Edits to a nanobody modelled against the transcriptional antiterminator Rof

The target is the transcriptional antiterminator Rof from Gammaproteobacteria.

Target sequence: MLGCNDYDYIEIVCMFRYPVVLTLKSGDKVQGTAIDTVRNDNKEECVLLETANGSSHVLLDSIVQLEVSVDNPHFKKKVFVNEPQNKE

Starting nanobody (VHH), numbered sequentially along the chain: EVQLVESGGGVVQPGRSLRLSCAASGFTIKDELMHWVRQAPGKGLEWIGNIFRIGIAIYNPSLKSLVTISRDDSTNTLYLQMNSLRAEDTAIYYCARSPRFTRNLDDYYWGKGTLVTVSS

Predicted complex (target, then binder):
């Protein structure tokens, strides 16, 4: 599950409609343009990607890496780590 | 108690630069989305920009070349640097906190504001 700070990276790529490559926990890669964050029918957070084969919903919790496919002033790559609940 | 207190406003001449401060208490500024917003006399609120928790700042495109938002986590303070000020920059400047990125001002927790007057 993405931490609050990791969610900022998702928000940025959706805001700018960046083309991205997502690496999933399965090892699979999904390439597409980041469009928005949505919830599925189970109220799980997803990122909506527009891919060459149509729209794809990718569970945020399944993502281990986000790479932006174009040069941009914000970031290139972010590796995500699942964070347990923290009582700090 | 949560407080946001802006300072650094005043009267400045056109063409000058000014840095505004927003001292935050009751929460850790690094853990929140922080914004600058202004309201010119007789006008609505104009969003200037925000800084994400990860430190990336995003700006209103019309103001992008004129302003810089930064944050000092050690003093829990948000900053707005404004350059090449003009009379149209005369406004009350607010810092604000929101739970997530939004330009919907109803979601913001507002500071008290600081007046900047740009006058020749």
């Amino acid at each position: 599950m993405l931490g609050c700070n990791d969610y900022d990276y998702i928000e940025i790529v959706c805001m700018f409609r960046y083309p991205v490559v997502l690496t999933l926990k399965s090892g699979d890669k999904v390439q597409g343009t980041a469009i928005d964050t949505v919830r599925n029918d189970n109220k799980e957070e997803c990122v909506l990607l527009e891919t060459a084969n149509g729209s794809s919903h990718v569970l945020l919790d399944s993502i281990v890496q986000l790479e932006v496919s174009v040069d941009n002033p914000h970031f290139k790559k972010k590796v995500f780590v699942n964070e347990p609940q923290n009582k700090e | 108690e949560v407080q946001l207190v802006e300072s650094g406003g005043g009267v400045v001449q056109p063409g000058r630069s000014l840095r505004l401060s927003c001292a935050a208490s009751g929460f850790t500024i690094k853990d929140e989305l922080m914004h600058w917003v202004r309201q010119a006399p007789g006008k609505g609120l104009e969003w200037i920009g925000n800084i994400f928790r990860i430190g990336i700042a995003i700006y209103n495109p019309s103001l992008k070349s004129l302003v810089t938002i930064s944050r000092d986590d050690s003093t829990n303070t948000l900053y707005l640097q404004m350059n090449s000020l003009r009379a149209e920059d005369t406004a009350i400047y607010y810092c604000a906190r929101s739970p997530r990125f939004t330009r919907n001002l109803d979601d913001y927790y507002w500071g008290k504001g600081t007046l900047v007057t740009v006058s020749s």

Every structure and binding outcome here is a prediction drawn from a computed model, not a measurement.

Mutant 1 carries F52->K and I54->M in the binder's CDR2 loop. F52 lies against target D8, E11 and I12, while I54 touches target N5, D8, Y9 and I12 and hydrogen-bonds to D8 through its backbone. It would seem that these edits leave predicted affinity lower than that of the starting design, which remains the running best. The mutant has no reliable modelled placement. Replacing an aromatic ring with a flexible, charged lysine may remove useful packing, although either edit could be responsible.

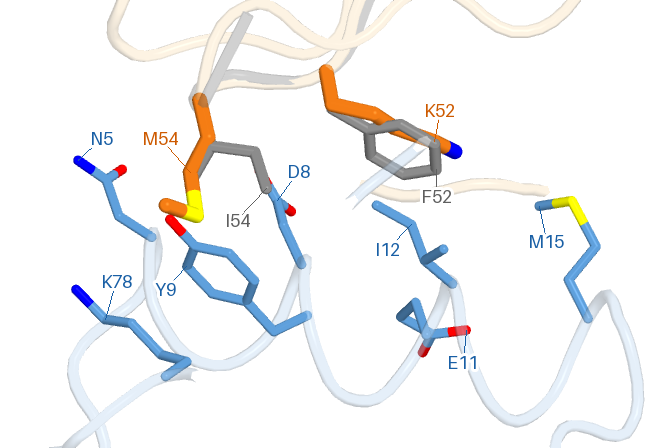
F52->K and I54->M are overlaid on the earlier pose near target D8, Y9, E11 and I12, with old side chains gray, new ones orange and target residues blue. Only one of the repeated predictions is pictured each time, with dashes for its possible hydrogen bonds; some don't hold up in repeat predictions, and the text doesn't count them.

Mutant 2 combines F52->H, R53->E and I54->T. Between the two hydrophobic residues just described, R53 touches target C4 and D8, hydrogen-bonds to the C4 backbone and forms a salt bridge with D8. This mutant's predicted binding underperforms the running best. Its binding geometry is uncertain, but glutamate would bring negative charge toward D8, and histidine and threonine offer less nonpolar surface to target I12.

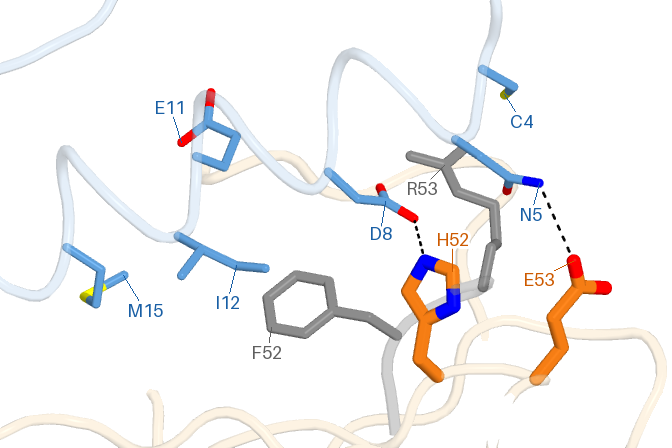
F52->H and R53->E are shown with target C4, D8, E11 and I12.

Mutant 3 makes L33->I in CDR1 and I58->V in CDR2. L33 only grazes target D8, and I58 rests on target M15 and F16. Status of the pair: predicted affinity improves over the running best, and both edits are carried forward. I33 and V58 keep the same partners, so the contacts do not explain the gain. The smaller valine appears sufficient for this hydrophobic patch.

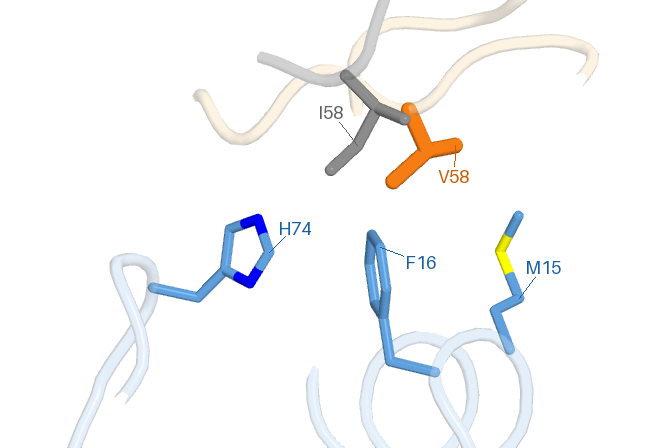
I58->V is shown with target M15, F16 and H74.

Mutant 4 pairs F52->G with F101->V in CDR3. In the running best, F52 covers target D8, E11, I12 and M15, and F101 meets E11 and M15. It would seem that the edits leave predicted affinity far lower. No dependable complex emerges. The two rings share a stretch of target helix, which glycine and valine are probably too small to cover.

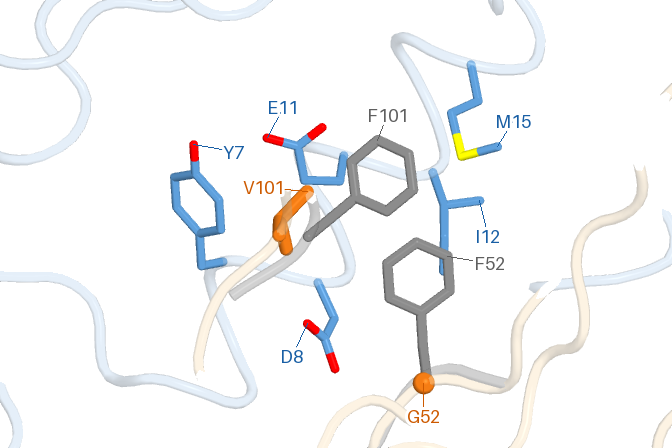
F52->G and F101->V are overlaid on the earlier pose near target D8, E11, I12 and M15.

Mutant 5 carries D31->S and R53->L. D31, in CDR1, has no persistent target contact, whereas R53 bonds to the backbone of target C4 and pairs with target D8. This mutant's modelled binding outperforms the running best, and both edits are kept. S31 has no steady partner either. L53 loses the arginine's side-chain bonds but still touches C4 and D8 and keeps the backbone hydrogen bond to D8. Binder R100, in CDR3, leaves target E45 and takes over both lost bonds. This exchange may explain why leucine is tolerated, though the gain cannot be assigned to either edit.

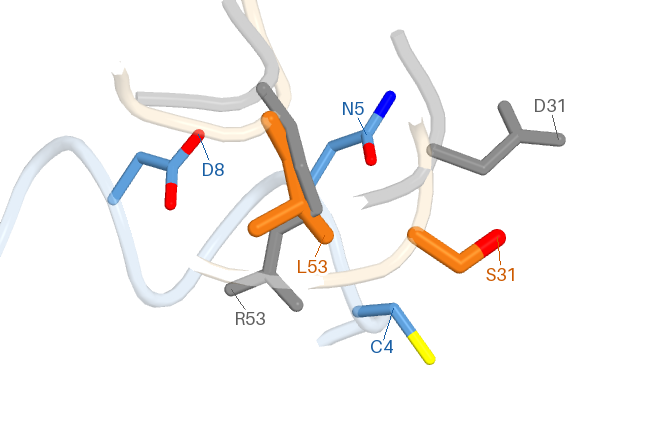
R53->L and D31->S are shown with target C4, N5 and D8.

Mutant 6 combines L53->D, I56->F and R100->L. L53 touches target C4 and D8, and I56, in CDR2, touches target I12 and H74. R100 contacts target C4 and Y7 and forms salt bridges with D8 and E11. Status of these edits: predicted affinity falls far below the running best. The model finds no convincing placement. Adding an aspartate while removing the arginine likely leaves D8 facing a like charge with no compensating partner, and the effect of F56 cannot be separated from this.

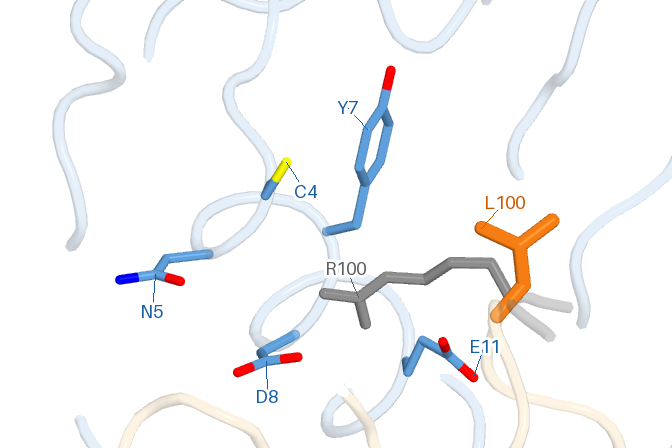
R100->L is overlaid on the earlier pose near target C4, Y7, D8 and E11.

Mutant 7 makes L53->I and V58->Y, where L53 lies against target C4 and D8, and V58 against target M15 and F16. It would seem that this pair leaves computed affinity much lower. I53 retains only the backbone hydrogen bond to D8, while Y58 still touches M15 and F16. Binder R100 returns to target E45, giving up C4 and D8. Leaving D8 without either arginine may outweigh the packing gained by binder I54 and F101, and tyrosine's bulk may also contribute.

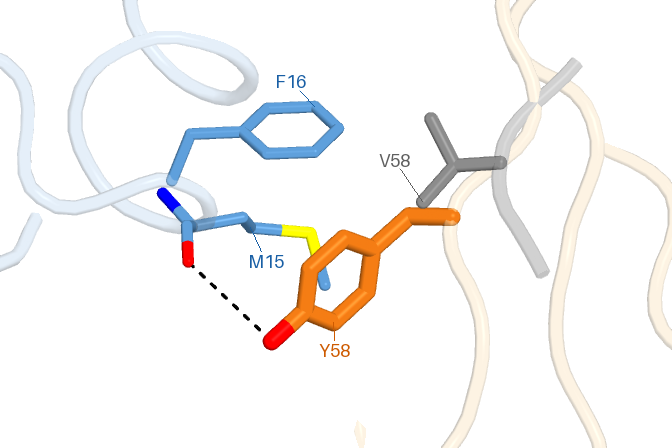
V58->Y is shown with target M15 and F16.

Mutant 8 carries F52->T and I56->Y. F52 spans target D8, E11, I12 and M15, and I56 sits against I12 and H74. This mutant's predicted binding underperforms the running best by a wide margin. Its contacts cannot be assigned reliably. Threonine probably cannot replace the ring's broad surface, and tyrosine may be too large for the space beside H74.

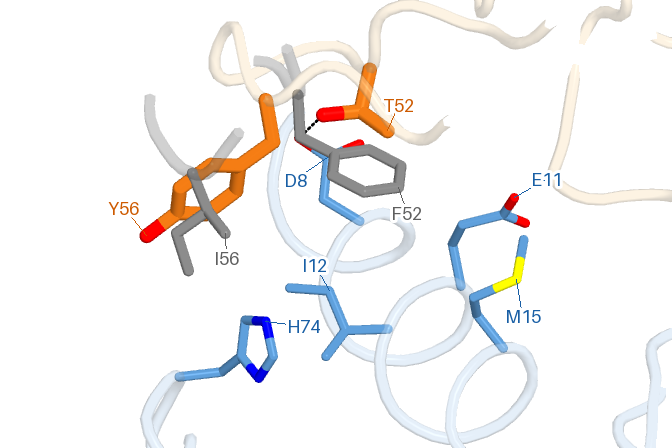
F52->T and I56->Y are shown with target D8, E11, I12, M15 and H74.

Mutant 9 combines the reversion L53->R with P99->Q in CDR3. L53 touches target C4 and D8, and P99 has no lasting target contact. Status of the combination: predicted affinity improves over the running best, and both edits are adopted. R53 recovers its bonds to C4 and D8 and also reaches target N5, while binder R100 moves from C4 and D8 to target E45. Binder W47 and I54 gain packing against target M15 and I12, respectively. Two arginines may serve the acidic surface better than one. Q99 has no steady partner, but removing proline could also help by relaxing the loop.

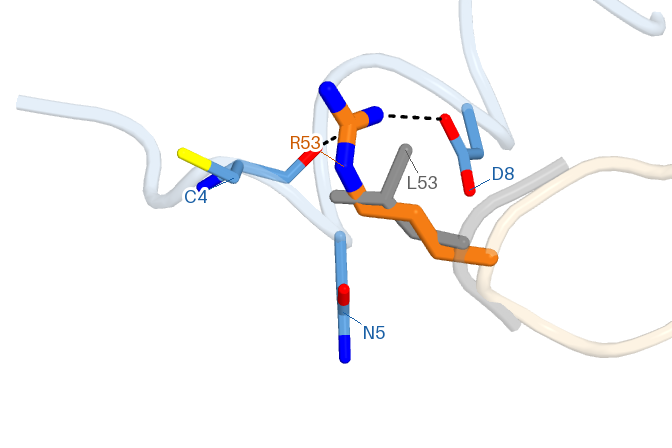
L53->R is shown with target C4, N5 and D8.

Mutant 10 makes F52->S, V58->K and R100->Y. F52 touches target D8, E11 and I12, and V58 touches target M15 and F16. R100 lies along target Y7 and forms salt bridges with E11 and E45. It would seem that the edits leave predicted affinity far lower. No trustworthy pose results, and each edit has a plausible cost: serine removes a ring, lysine brings charge to a hydrophobic patch, and tyrosine cannot form salt bridges.

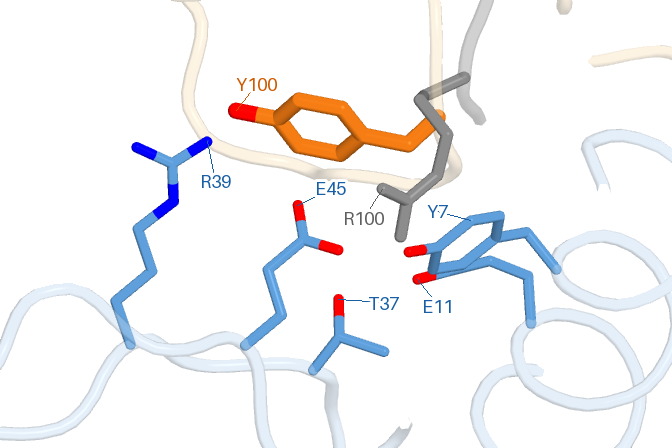
R100->Y is shown with target Y7, E11, T37, R39 and E45.

Mutant 11 carries E32->Y and M34->I in CDR1 and G55->Q in CDR2. None of the original residues contacts the target consistently. This mutant's computed binding outperforms the running best, and all three edits are carried forward. The new residues also lack steady contacts. Binder F52 gains target M15 as binder W47 loses it, and binder I54 loses target I12. These shifts do not clearly explain the gain, which might reflect loop shape or the removal of a negative charge from a binder facing an acidic site.

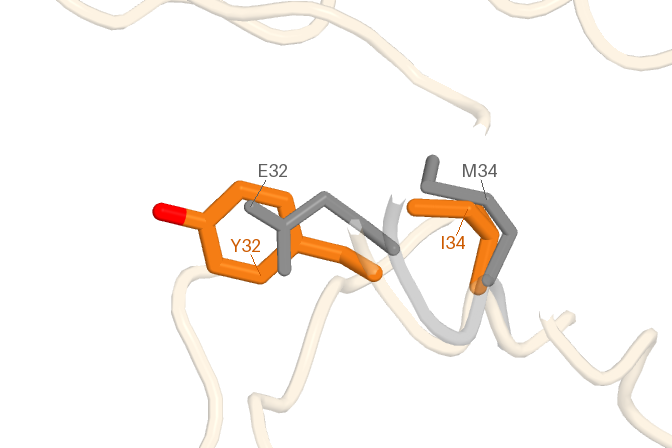
E32->Y and M34->I are shown, with no target residue close enough to be drawn.

Mutant 12 pairs F52->K with Q99->I. F52 now rests on target D8, I12 and M15, and Q99 just brushes target C4. Status of the pair: predicted affinity is greatly diminished versus the running best. The binder cannot be placed with confidence. Because Q99 makes so little contact, loss of the ring is the likelier cause, consistent with the earlier mutants lacking F52.

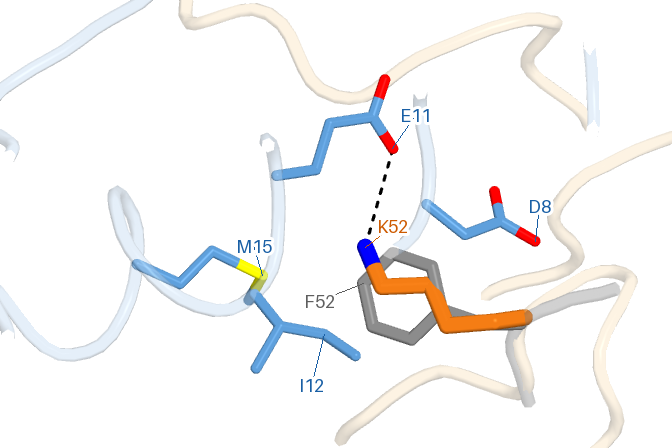
F52->K is shown with target D8, E11, I12 and M15.

Mutant 13 makes I33->N and R100->A. I33 lightly touches target D8 and E11, while R100 lies against target Y7 and pairs with E11 and E45. It would seem that these edits leave modelled affinity much lower. N33 gains a hydrogen bond to E11, but A100 has no stable contact. Among other rearrangements, binder F101 reaches Y7 and loses its backbone hydrogen bond to E11. A neutral hydrogen bond is probably a poor substitute for the arginine's salt bridges.

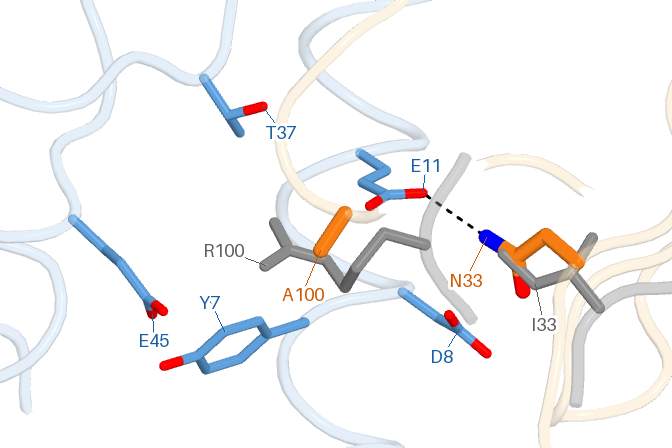
R100->A and I33->N are shown with target Y7, D8, E11 and E45.

Mutant 14 combines I54->F, I56->T and R100->E. I54 touches target N5, D8 and Y9, I56 touches target I12 and H74, and R100 pairs with target E11 and E45. This mutant's predicted binding falls far short of the running best. The binder shifts, so that F54 meets target C4, Y7 and D8, T56 hydrogen-bonds to D8, and binder R53 pairs with E11. E100 sits near the like charge of target D36. Repulsion and the loss of hydrophobic packing at position 56 plausibly disfavor the original arrangement.

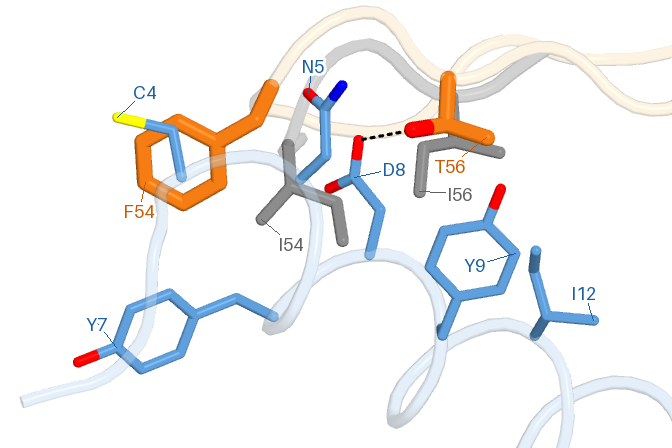
I54->F and I56->T are shown near target C4, Y7, D8, Y9 and I12, with the old binder overlaid on the new pose.

Mutant 15 carries I54->T, R100->Y and F101->D. I54 meets target N5, D8 and Y9, and R100 meets target Y7, E11 and E45. F101 lies against target E11 and M15, with a backbone hydrogen bond to E11. Status of these edits: expected affinity drops far below the running best. The model yields no reliable complex. CDR3 loses a positive charge and gains a negative one beside E11, which likely compounds the loss of nonpolar surface in both loops.

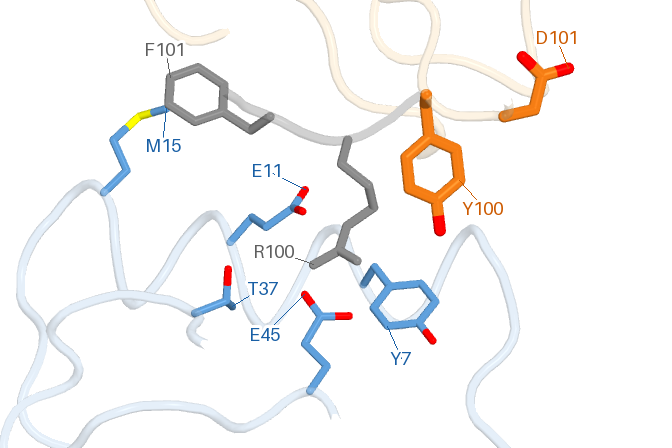
R100->Y and F101->D are overlaid on the earlier pose near target Y7, E11, M15 and E45.

Mutant 16 makes I54->L, beside target N5, D8 and Y9, and R100->N, where the arginine pairs with target E11 and E45. It would seem that the pair leaves predicted affinity far lower. The bound geometry is unresolved. Leucine preserves hydrophobicity, so the short, neutral asparagine is the more likely cause, although altered branching at position 54 may also matter.

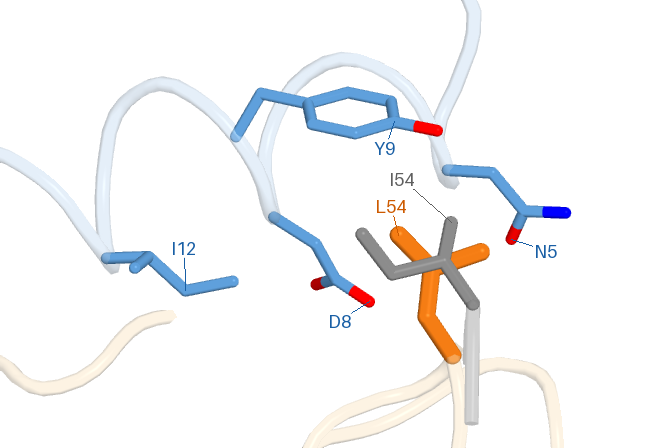
I54->L is shown with target N5, D8, Y9 and I12.

The best design overall is mutant 11, which has a confidently modelled interface and is predicted to bind far better than the start. It carries D31->S, E32->Y, L33->I, M34->I, G55->Q, I58->V and P99->Q.

Final sequence: EVQLVESGGGVVQPGRSLRLSCAASGFTIKSYIIHWVRQAPGKGLEWIGNIFRIQIAVYNPSLKSLVTISRDDSTNTLYLQMNSLRAEDTAIYYCARSQRFTRNLDDYYWGKGTLVTVSS

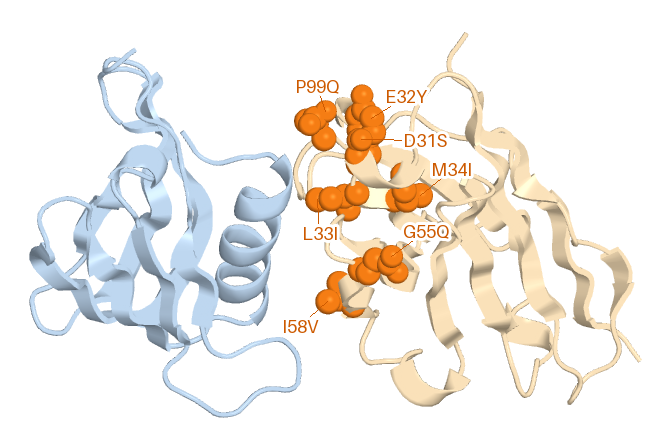
The whole final complex is shown with the target pale blue, the binder pale orange and the side chains that differ from the start as orange spheres.

The predictions favor a binder that covers target Y9, I12, M15 and F16 with nonpolar side chains and supplies positive charge to target D8, E11 and E45. Every mutant combines edits, so preferences at single positions are inferences. On the binder, they point to phenylalanines at 52 and 101 against the target helix, isoleucines at 54 and 56, and a compact aliphatic residue such as valine at 58. Arginine is favored at 100, for E11 and E45, and at 53, for D8, although leucine is tolerated at 53 when R100 takes over D8. Backbone hydrogen bonds from binder 53 and 54 to D8, and from 101 to E11, complete the interface.

The predictions disfavor replacing F52 or R100, placing acidic residues at 53, 100 or 101, and putting bulky aromatic or polar residues at 54, 56 or 58. Even conservative edits at 53 and 54 appear in mutants with large predicted losses. The predicted gains come with the main contacts preserved and with edits mostly at neighboring loop positions that have little direct contact with Rof.